Designing an antibody Fv against a Methylobacter acyl carrier protein

How does an antibody grip a surface crowded with negative charge? This site on the acyl carrier protein from Methylobacter mixes carboxylates with neutral polar and nonpolar groups across helices and loops, and a binder must compensate for the water it strips from the polar ones.

Target: MTPQAEHHLTRDHIFTVMQAQLKKLADSYETIPEEIHWSDSIMTDLGFDSITVVELCCAVEEALQIKELPLNQWLNEQSEKDGERYTIASFVDLVLSANAPH

Starting design: VH: EVQLVESGGGLVQPGGSLRLSCAASGFTFEDKNMNWVRQAPGKGLEWVSYIRSDGDSSYYADSVKGRFTISRDNAKNSLYLQMNSLRAEDTAVYYCARFGGARGKRDQGYHWGQGTLVTVSS VL: DIQLTQSPSSLSASVGDRVTITCQASQDIAIVLNWYQQKPGKAPKLLIYDATKLQTGVPSRFSGSGSGTDFTFTISSLQPEDIATYYCQQLVSRYEITFGGGTKVEIK

Computed backbone of the complex, before any changes:
Amino acid sequence: MTPQAEHHLTRDHIFTVMQAQLKKLADSYETIPEEIHWSDSIMTDLGFDSITVVELCCAVEEALQIKELPLNQWLNEQSEKDGERYTIASFVDLVLSANAPH
Amino acid sequence: EVQLVESGGGLVQPGGSLRLSCAASGFTFEDKNMNWVRQAPGKGLEWVSYIRSDGDSSYYADSVKGRFTISRDNAKNSLYLQMNSLRAEDTAVYYCARFGGARGKRDQGYHWGQGTLVTVSS
Amino acid sequence: DIQLTQSPSSLSASVGDRVTITCQASQDIAIVLNWYQQKPGKAPKLLIYDATKLQTGVPSRFSGSGSGTDFTFTISSLQPEDIATYYCQQLVSRYEITFGGGTKVEIK
């Protein structure tokens, strides 16, 4: 098991990693926006299904060298929201909160 | 068009070995995680193995761990399943499958091959 | 390991009937559940993804509902071409995928 990531994960670093992984997960024949924004829903705006969100989660964990995120909890919380759900920002917040010091 | 074409199935004796191949086309194979799923005659679907796009991580169902090895050659757009120490209960149609992906004008990135039959019989 | 228990294992109904199939997960899987149709000799076909979303090109008589552990698949008005076996599939467990045992649907 690799050690935990650097002590100072930043929102911008996580976003950059996510953008790279989202583009890899997209098929060359499928359309996703050239520019990906914080408010984009991974599902409704980027068109990804839940299995691909699980794959994204795994890819981000590996790229950032962090332990498994509480993905089931996040998925349940997002499914119960009114309004914007499964956003890039909410996933970045998941990563930060799971790896926050005290 | 996305295509997955399995080959290498056949008749083999218990304890024998067989190597399945899956030729992929119509998508960027090297960016996609890939699966093997099997179905015994008259039975349900059973996931067998999963390999990440870079080939560095692979995962197996308990029923095949230590006997089967999944691999890929991204330069050849090919997925493989090496099956060793075959048993009668490994008799099944084996599917190469891709699950998920960004939704576009096509399907949701879910694609299955036609399957290849493996029969393990004395 | 996450187990999916599908009910019933088989059913027989008349054309036009409402058909309901359930899938129960042994653990909370949120919305990470798909439904497939499989006809004899063919690969499975995705009908429903993310528990409730209809795949492109799938007739609107098919629907899915539920989240967490209890999921339902419905055919609102059974047609002759719907004779098939239906499977639920979960994918929330990292590196492990599970299928339900299947439900064989026949016309009486």

All structures and binding effects here come from computer models of the interface, not from measurement. Residues are numbered sequentially along each chain. Each mutant is made from, and compared with, the best so far, called the working design.

1. What does light-chain V92F do in CDR-L3, where valine rests against target Asn72? Prediction: The mutant ranks higher and becomes the working design. Phe92 keeps the contact with target Asn72 and adds Leu71 and Leu75. The larger ring probably covers a nonpolar patch that valine cannot reach.

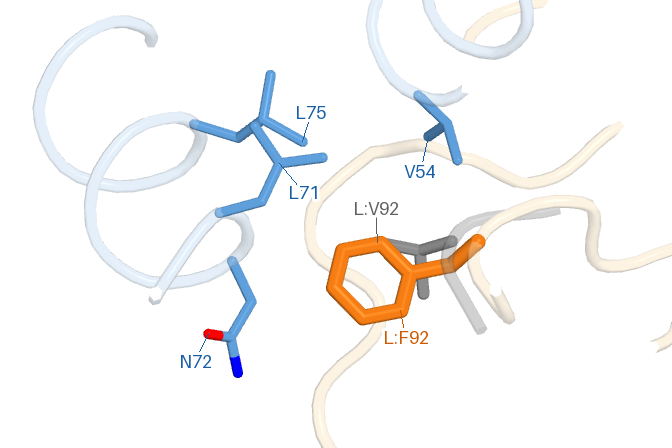
Light-chain V92F, with the old side chain gray, the new one orange, and target Val54, Leu71, Asn72 and Leu75 blue. Each close-up shows one of several predicted models, with close polar atoms joined by dashes; the text follows the consensus of the predictions, so the two can differ.

2. In the working design, heavy-chain Lys32 of CDR-H1 hydrogen-bonds to the backbone of target Leu25. How does K32Y fare? Prediction: It is neutral and is not kept. Tyrosine only grazes target Ser28, suggesting that the lost hydrogen bond contributes little.

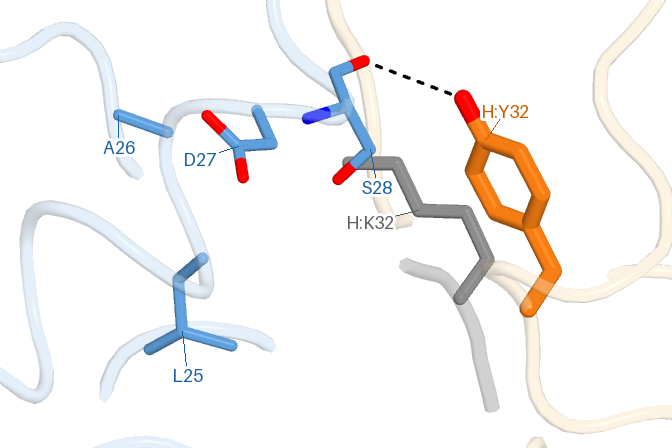
Heavy-chain K32Y beside target Leu25, Ala26, Asp27 and Ser28.

3. What follows from light-chain L91D, at a CDR-L3 leucine lying against target Ile51? Prediction: The mutant ranks lower, so leucine stays. Aspartate still meets target Ile51 but sits near Glu55. A carboxylate likely pays twice here, losing water against a nonpolar side chain and approaching a like charge.

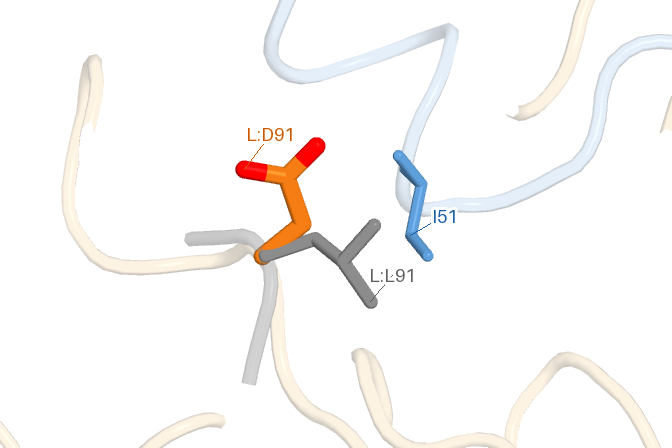
Light-chain L91D with target Ile51.

4. Light-chain Ile31 in CDR-L1 contacts target Ser50. What is the effect of I31F? Prediction: The substitution is beneficial and joins the working design. Phe31 retains target Ser50 and extends to Leu75, Ser79 and Tyr86. Both new phenylalanines now meet target Leu75, and the added burial plausibly outweighs contacts lost elsewhere with target Asp49.

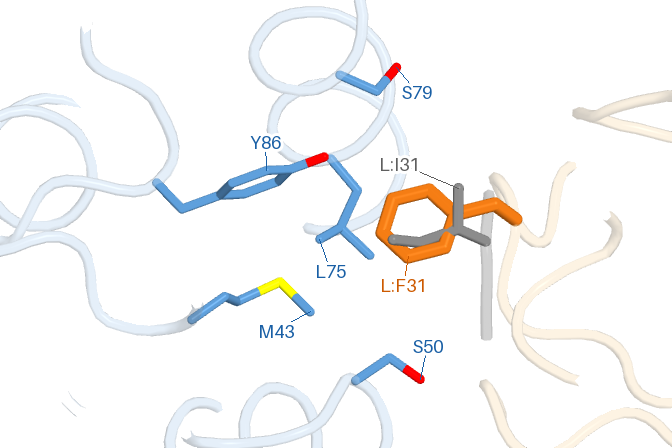
Light-chain I31F among target Met43, Ser50, Leu75, Ser79 and Tyr86.

5. Heavy-chain Lys32 now forms a salt bridge with target Asp27. What does K32R do? Prediction: The ranking is about the same, and lysine is retained. Arginine trades the bridge for a hydrogen bond to the backbone of target Leu25. With tyrosine also tolerated, this position seems to depend on no particular contact.

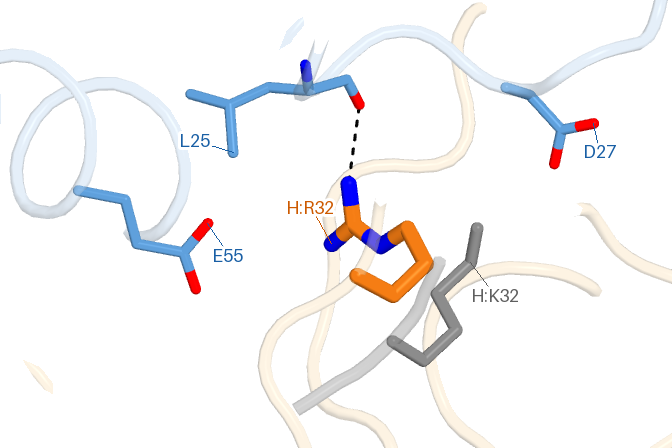
Heavy-chain K32R with target Leu25, Asp27 and Glu55.

6. Light-chain Arg94 in CDR-L3 lies against target Cys58 and Glu68, pairs with Glu61 and hydrogen-bonds to the Leu69 backbone. How does R94G compare? Prediction: It ranks lower and is dropped. Glycine gives up these contacts and merely brushes target Val54. Lost packing, lost charge pairing and a looser loop could each contribute.

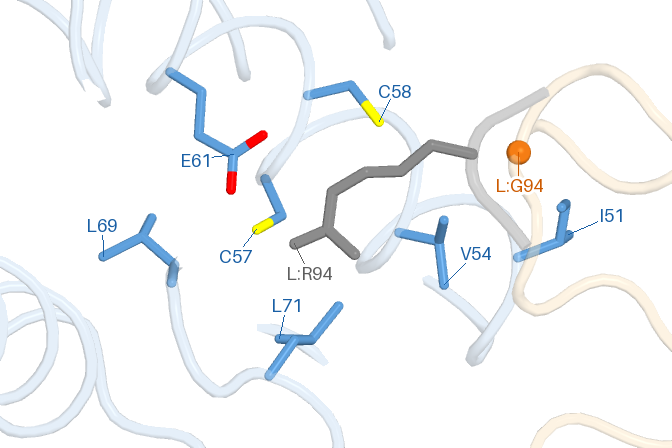
Light-chain R94G near target Val54, Cys58, Glu61 and Leu69.

7. What about heavy-chain R106H/light-chain D28L? The CDR-H3 arginine pairs with target Asp27, while the CDR-L1 aspartate hydrogen-bonds to target Asn76 and, through its own backbone, to Asn72. Prediction: The mutant ranks far lower, and neither substitution is kept. The binder shifts, His106 finds no steady partner, and Leu28 only skims target Asn76 and Glu80. Lost polar anchoring is a likely cause, though this pair alone cannot show at which position.

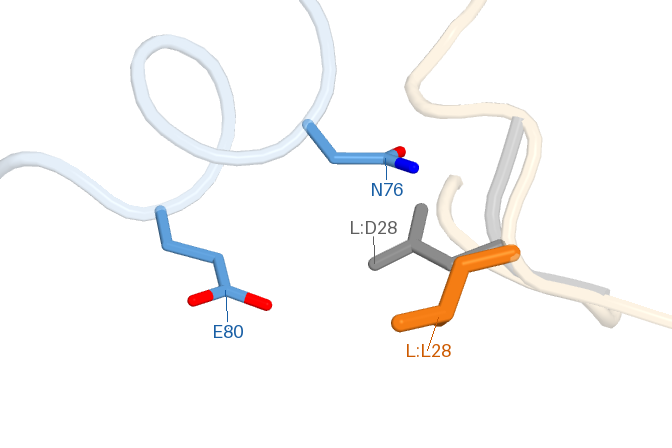
Light-chain D28L near target Asn76 and Glu80, with the old binder overlaid on the new pose.

8. Heavy-chain Phe99 in CDR-H3 scarcely reaches target Ile51, while light-chain Phe31 contacts target Ser50, Leu75, Ser79 and Tyr86. What comes of heavy-chain F99Y/light-chain F31L? Prediction: The pair is deleterious and is set aside. Tyr99 remains marginal, and Leu31 holds target Ser50 and Leu75 but loses Ser79 and Tyr86. Shorter reach would fit the earlier comparison with isoleucine, although the tyrosine may share responsibility.

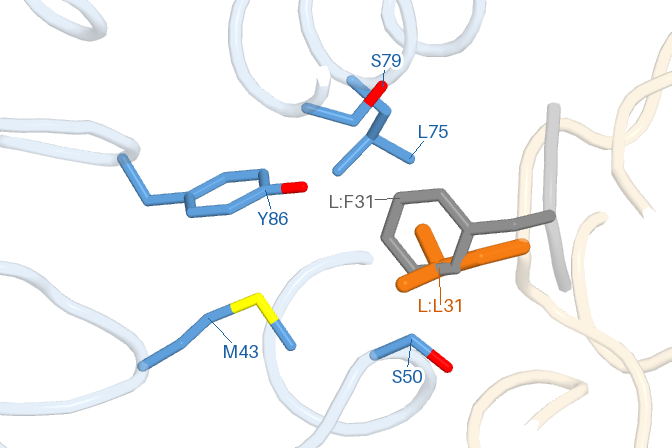
Light-chain F31L among target Met43, Ser50, Leu75, Ser79 and Tyr86.

9. How does heavy-chain Y50R/G101Y fare, where the CDR-H2 tyrosine has no steady target contact and the CDR-H3 glycine's backbone hydrogen-bonds to target Asp49? Prediction: It ranks about level, leaving the working design unchanged. Arg50 also lacks a partner. Tyr101 keeps the backbone bond, adds one to target Thr52, and spreads over target Ala26, Glu30, Gly47 and Phe48. Heavy-chain Arg103 meanwhile loses target Phe48, so the new packing may partly replace old packing, or Arg50 may mask a gain.

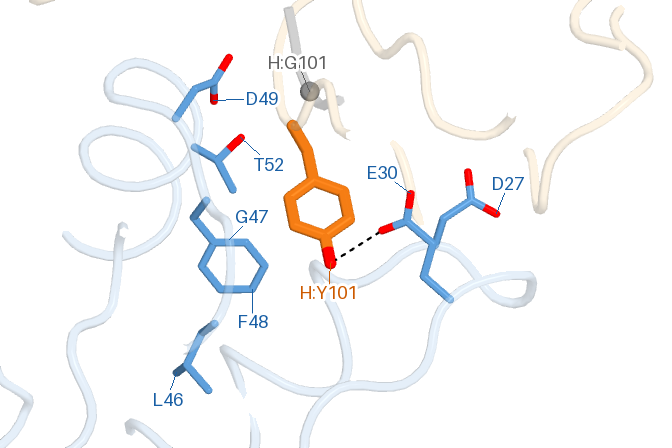
Heavy-chain G101Y with target Glu30, Gly47, Phe48, Asp49 and Thr52.

10. What does heavy-chain G100S/light-chain A30L do? The CDR-H3 glycine lightly touches target Asp49 and Ile51, and the CDR-L1 alanine sits against target Asn72 and Leu75. Prediction: Strongly deleterious, the pair is discarded. The binder repositions, with Ser100 grazing target Glu55 and Leu30 keeping only target Leu75. One or both positions may lack room for a larger residue.

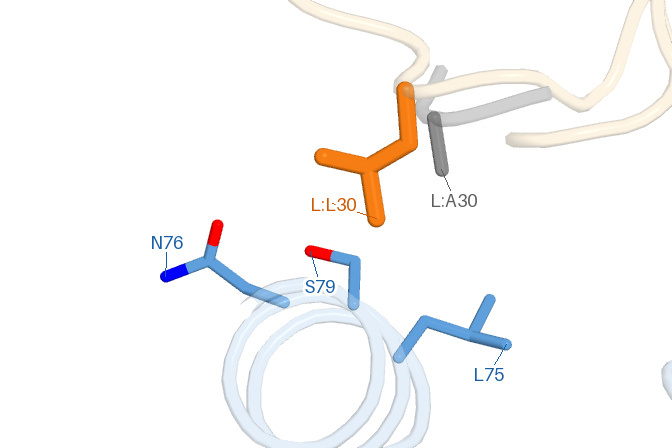
Light-chain A30L near target Leu75, Asn76 and Ser79, with the old binder overlaid on the new pose.

11. Heavy-chain Gly104 in CDR-H3 just brushes target Gly47, as light-chain Tyr95 in CDR-L3 does target Glu68. What happens with heavy-chain G104Y/light-chain Y95R? Prediction: The mutant ranks higher, and both substitutions enter the working design. Tyr104 lies against target Glu30, Leu46 and Gly47, with a backbone-to-backbone hydrogen bond to Gly47. Arg95 makes no steady target contact. The new packing is the visible explanation, but added positive charge may also suit this acidic target, and the two effects are not separated.

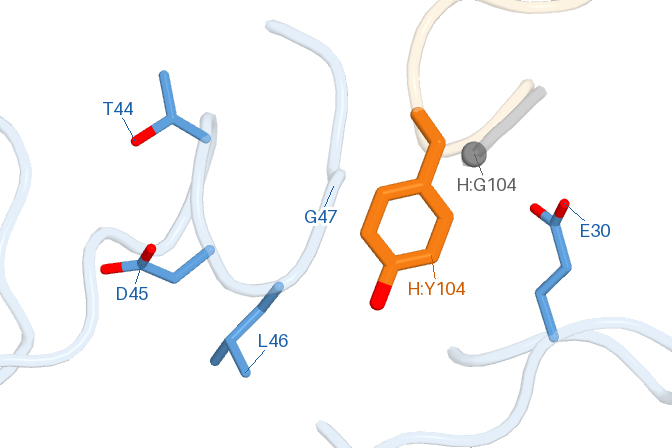
Heavy-chain G104Y beside target Glu30, Thr44, Asp45, Leu46 and Gly47.

12. Heavy-chain Arg103 in CDR-H3 covers target Ala26, Gly47 and Phe48 and hydrogen-bonds to the Glu30 and Leu46 backbones. Light-chain Arg94 contacts target Cys58 and pairs with Glu61 and Glu68. Where does heavy-chain R103L/light-chain R94H stand? Prediction: It ranks far lower and is rejected. Leu103 meets target Asp27 and Thr31 instead, and His94 retains only target Cys58. Heavy-chain Tyr104 also loses its backbone bond, suggesting a wider disturbance of CDR-H3, though either substitution could contribute.

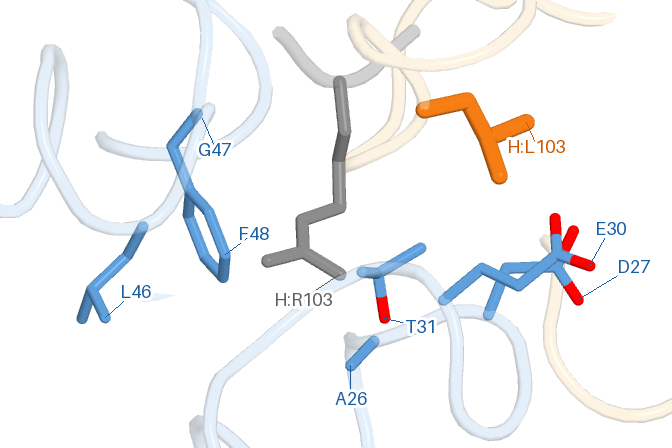
Heavy-chain R103L with target Ala26, Asp27, Glu30, Thr31, Leu46, Gly47 and Phe48.

13. What is the effect of heavy-chain G101L, at the glycine whose backbone bonds to target Asp49? Prediction: It is deleterious, so glycine remains. Leucine preserves the bond and presses against target Asp49, while heavy-chain Asp31 loses target Asp27 and Ser28. Bulk alone is a doubtful explanation, since tyrosine is tolerated in mutant 9. Shielding a carboxylate with hydrocarbon may be the cost.

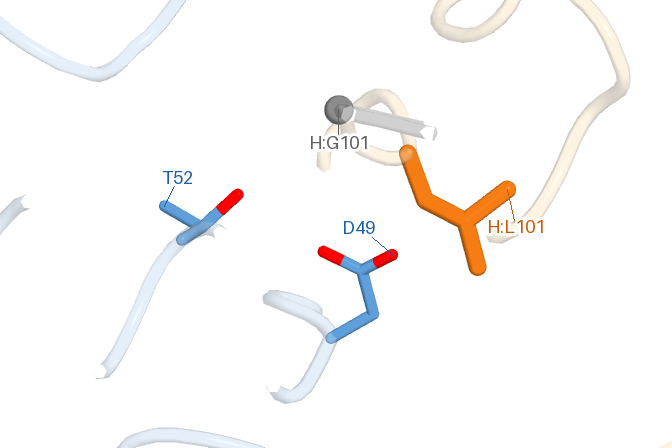
Heavy-chain G101L beside target Asp49 and Thr52.

14. How does heavy-chain R106H/light-chain R94H compare, when the first arginine now pairs with target Glu30 and the second with target Glu61 and Glu68? Prediction: The combination is neutral and is not adopted. His106 has no steady contact, and His94 still rests on target Cys58. These salt bridges therefore seem dispensable. Glycine's penalty at light-chain position 94 more likely reflects packing or flexibility, and the drop in mutant 12 points toward R103L.

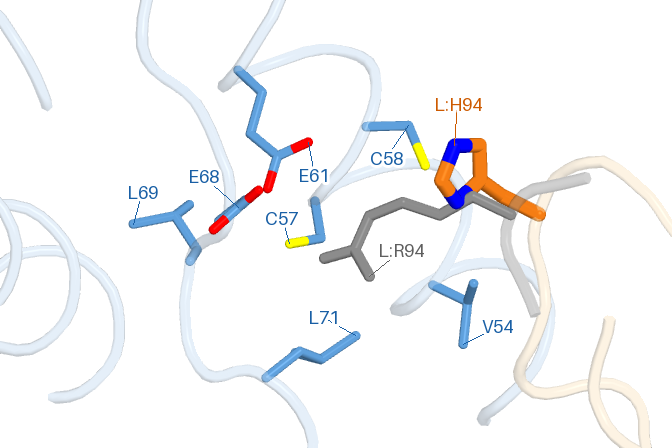
Light-chain R94H near target Cys58, Glu61, Glu68 and Leu69.

15. Heavy-chain Tyr104 contacts target Glu30, Leu46 and Gly47, bonding to the last through the backbone. What does Y104H do? Prediction: The ranking hardly changes, and tyrosine stays. Histidine replaces those contacts with a hydrogen bond to target Glu30. A polar interaction may thus compensate for reduced packing.

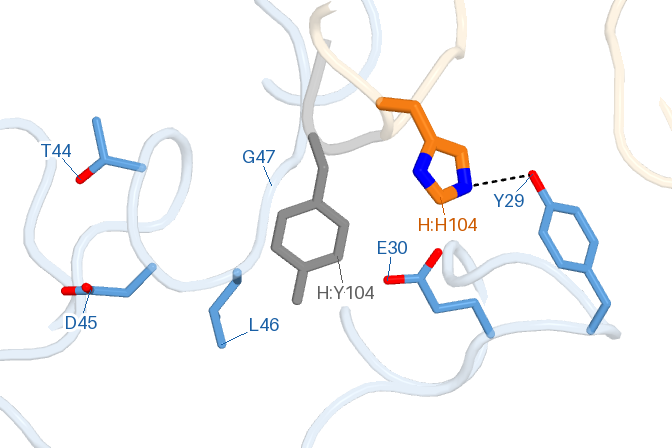
Heavy-chain Y104H with target Tyr29, Glu30, Leu46 and Gly47.

16. What follows from heavy-chain R103S, where arginine spans target Ala26, Gly47 and Phe48 and bonds to the Glu30 and Leu46 backbones? Prediction: The mutant ranks lower and is not carried forward. Serine makes only glancing contact with target Glu30 and Gly47, and the binder shifts. Arginine probably combines the length and hydrogen-bond donors needed to link two target loops, a combination that serine and leucine lack.

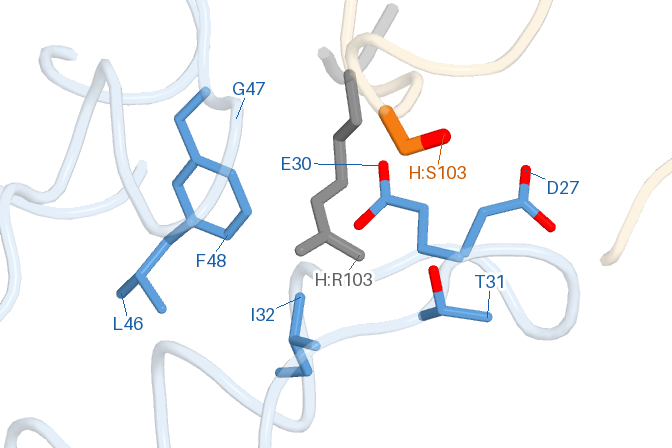
Heavy-chain R103S among target Asp27, Glu30, Leu46, Gly47 and Phe48.

17. How does light-chain D50H/F92I fare? The CDR-L2 aspartate hydrogen-bonds to target Ser50, and the phenylalanine covers target Leu71, Asn72 and Leu75. Prediction: The pair is strongly deleterious, and the working design stands. His50 still bonds to target Ser50, but Ile92 reaches only target Asn72, as valine does in the starting design. Uncovering the leucines is a likely cause, though a cost from histidine cannot be excluded.

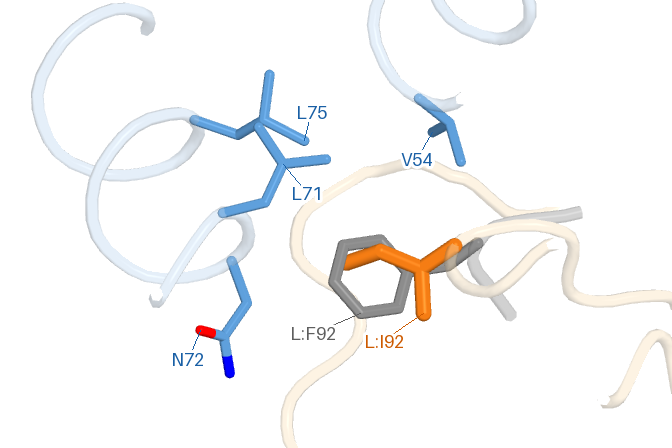
Light-chain F92I with target Val54, Leu71, Asn72 and Leu75.

18. What does light-chain D28L do alone, replacing an aspartate that rests on target Asn72 and hydrogen-bonds to it and Asn76? Prediction: It ranks far lower, so aspartate is kept. Leucine scarcely reaches target Asn76, the binder moves, and even heavy-chain Asp31 loses its contacts. The aspartate appears to help orient the whole Fv, and its loss could suffice to explain mutant 7.

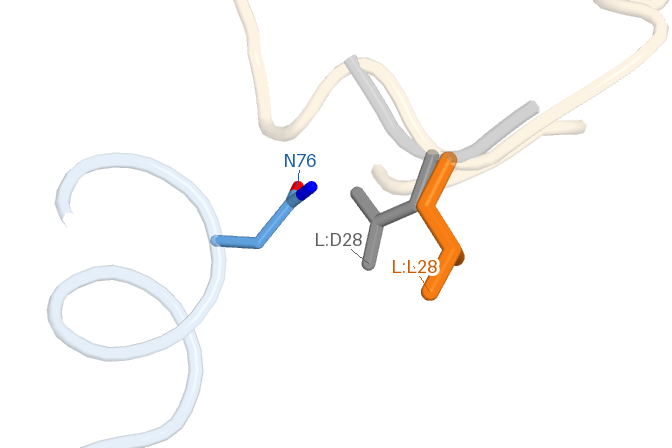
Light-chain D28L near target Asn76, with the old binder overlaid on the new pose.

The best design overall is mutant 11, carrying heavy-chain G104Y and light-chain I31F/V92F/Y95R. It ranks far higher than the start, and its interface is modelled with confidence.

Final design: VH: EVQLVESGGGLVQPGGSLRLSCAASGFTFEDKNMNWVRQAPGKGLEWVSYIRSDGDSSYYADSVKGRFTISRDNAKNSLYLQMNSLRAEDTAVYYCARFGGARYKRDQGYHWGQGTLVTVSS VL: DIQLTQSPSSLSASVGDRVTITCQASQDIAFVLNWYQQKPGKAPKLLIYDATKLQTGVPSRFSGSGSGTDFTFTISSLQPEDIATYYCQQLFSRREITFGGGTKVEIK

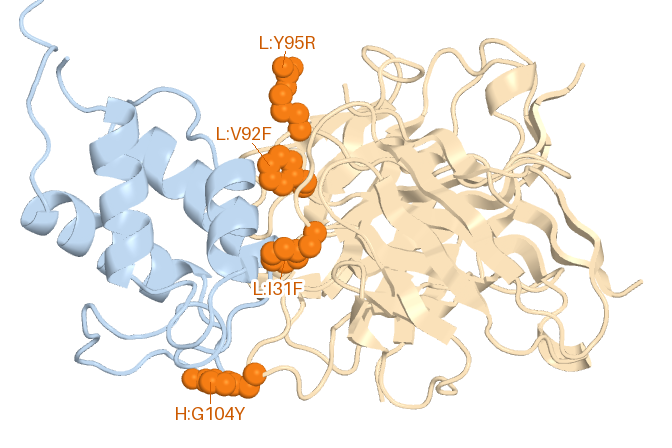
The final complex, with the target pale blue, the binder pale orange and side chains that differ from the start as orange spheres.

What does this target want from a binder? Despite its acidity, the predictions favor aromatic packing around target Leu75, supplied by light-chain Phe31 and Phe92. Beside them, they favor light-chain Asp28 hydrogen-bonding to target Asn72 and Asn76, and nonpolar light-chain Leu91 against target Ile51. Light-chain position 94 seems to need a side chain that reaches target Cys58, with arginine or histidine serving.

Across the target's loops, the predictions favor heavy-chain Arg103 for its reach and its bonds to the target backbone, with tyrosine or histidine next to it at position 104. The salt bridges of heavy-chain Lys32 and Arg106 and light-chain Arg94 appear less important, and the separate value of light-chain Arg95 is unresolved.

The predictions disfavor leucine at light-chain position 28, aspartate at 91 and glycine at 94, as well as leucine at heavy-chain position 101 and shorter side chains at 103. Smaller aliphatic replacements for the two light-chain phenylalanines also look unfavorable, as does enlarging heavy-chain Gly100 and light-chain Ala30 together.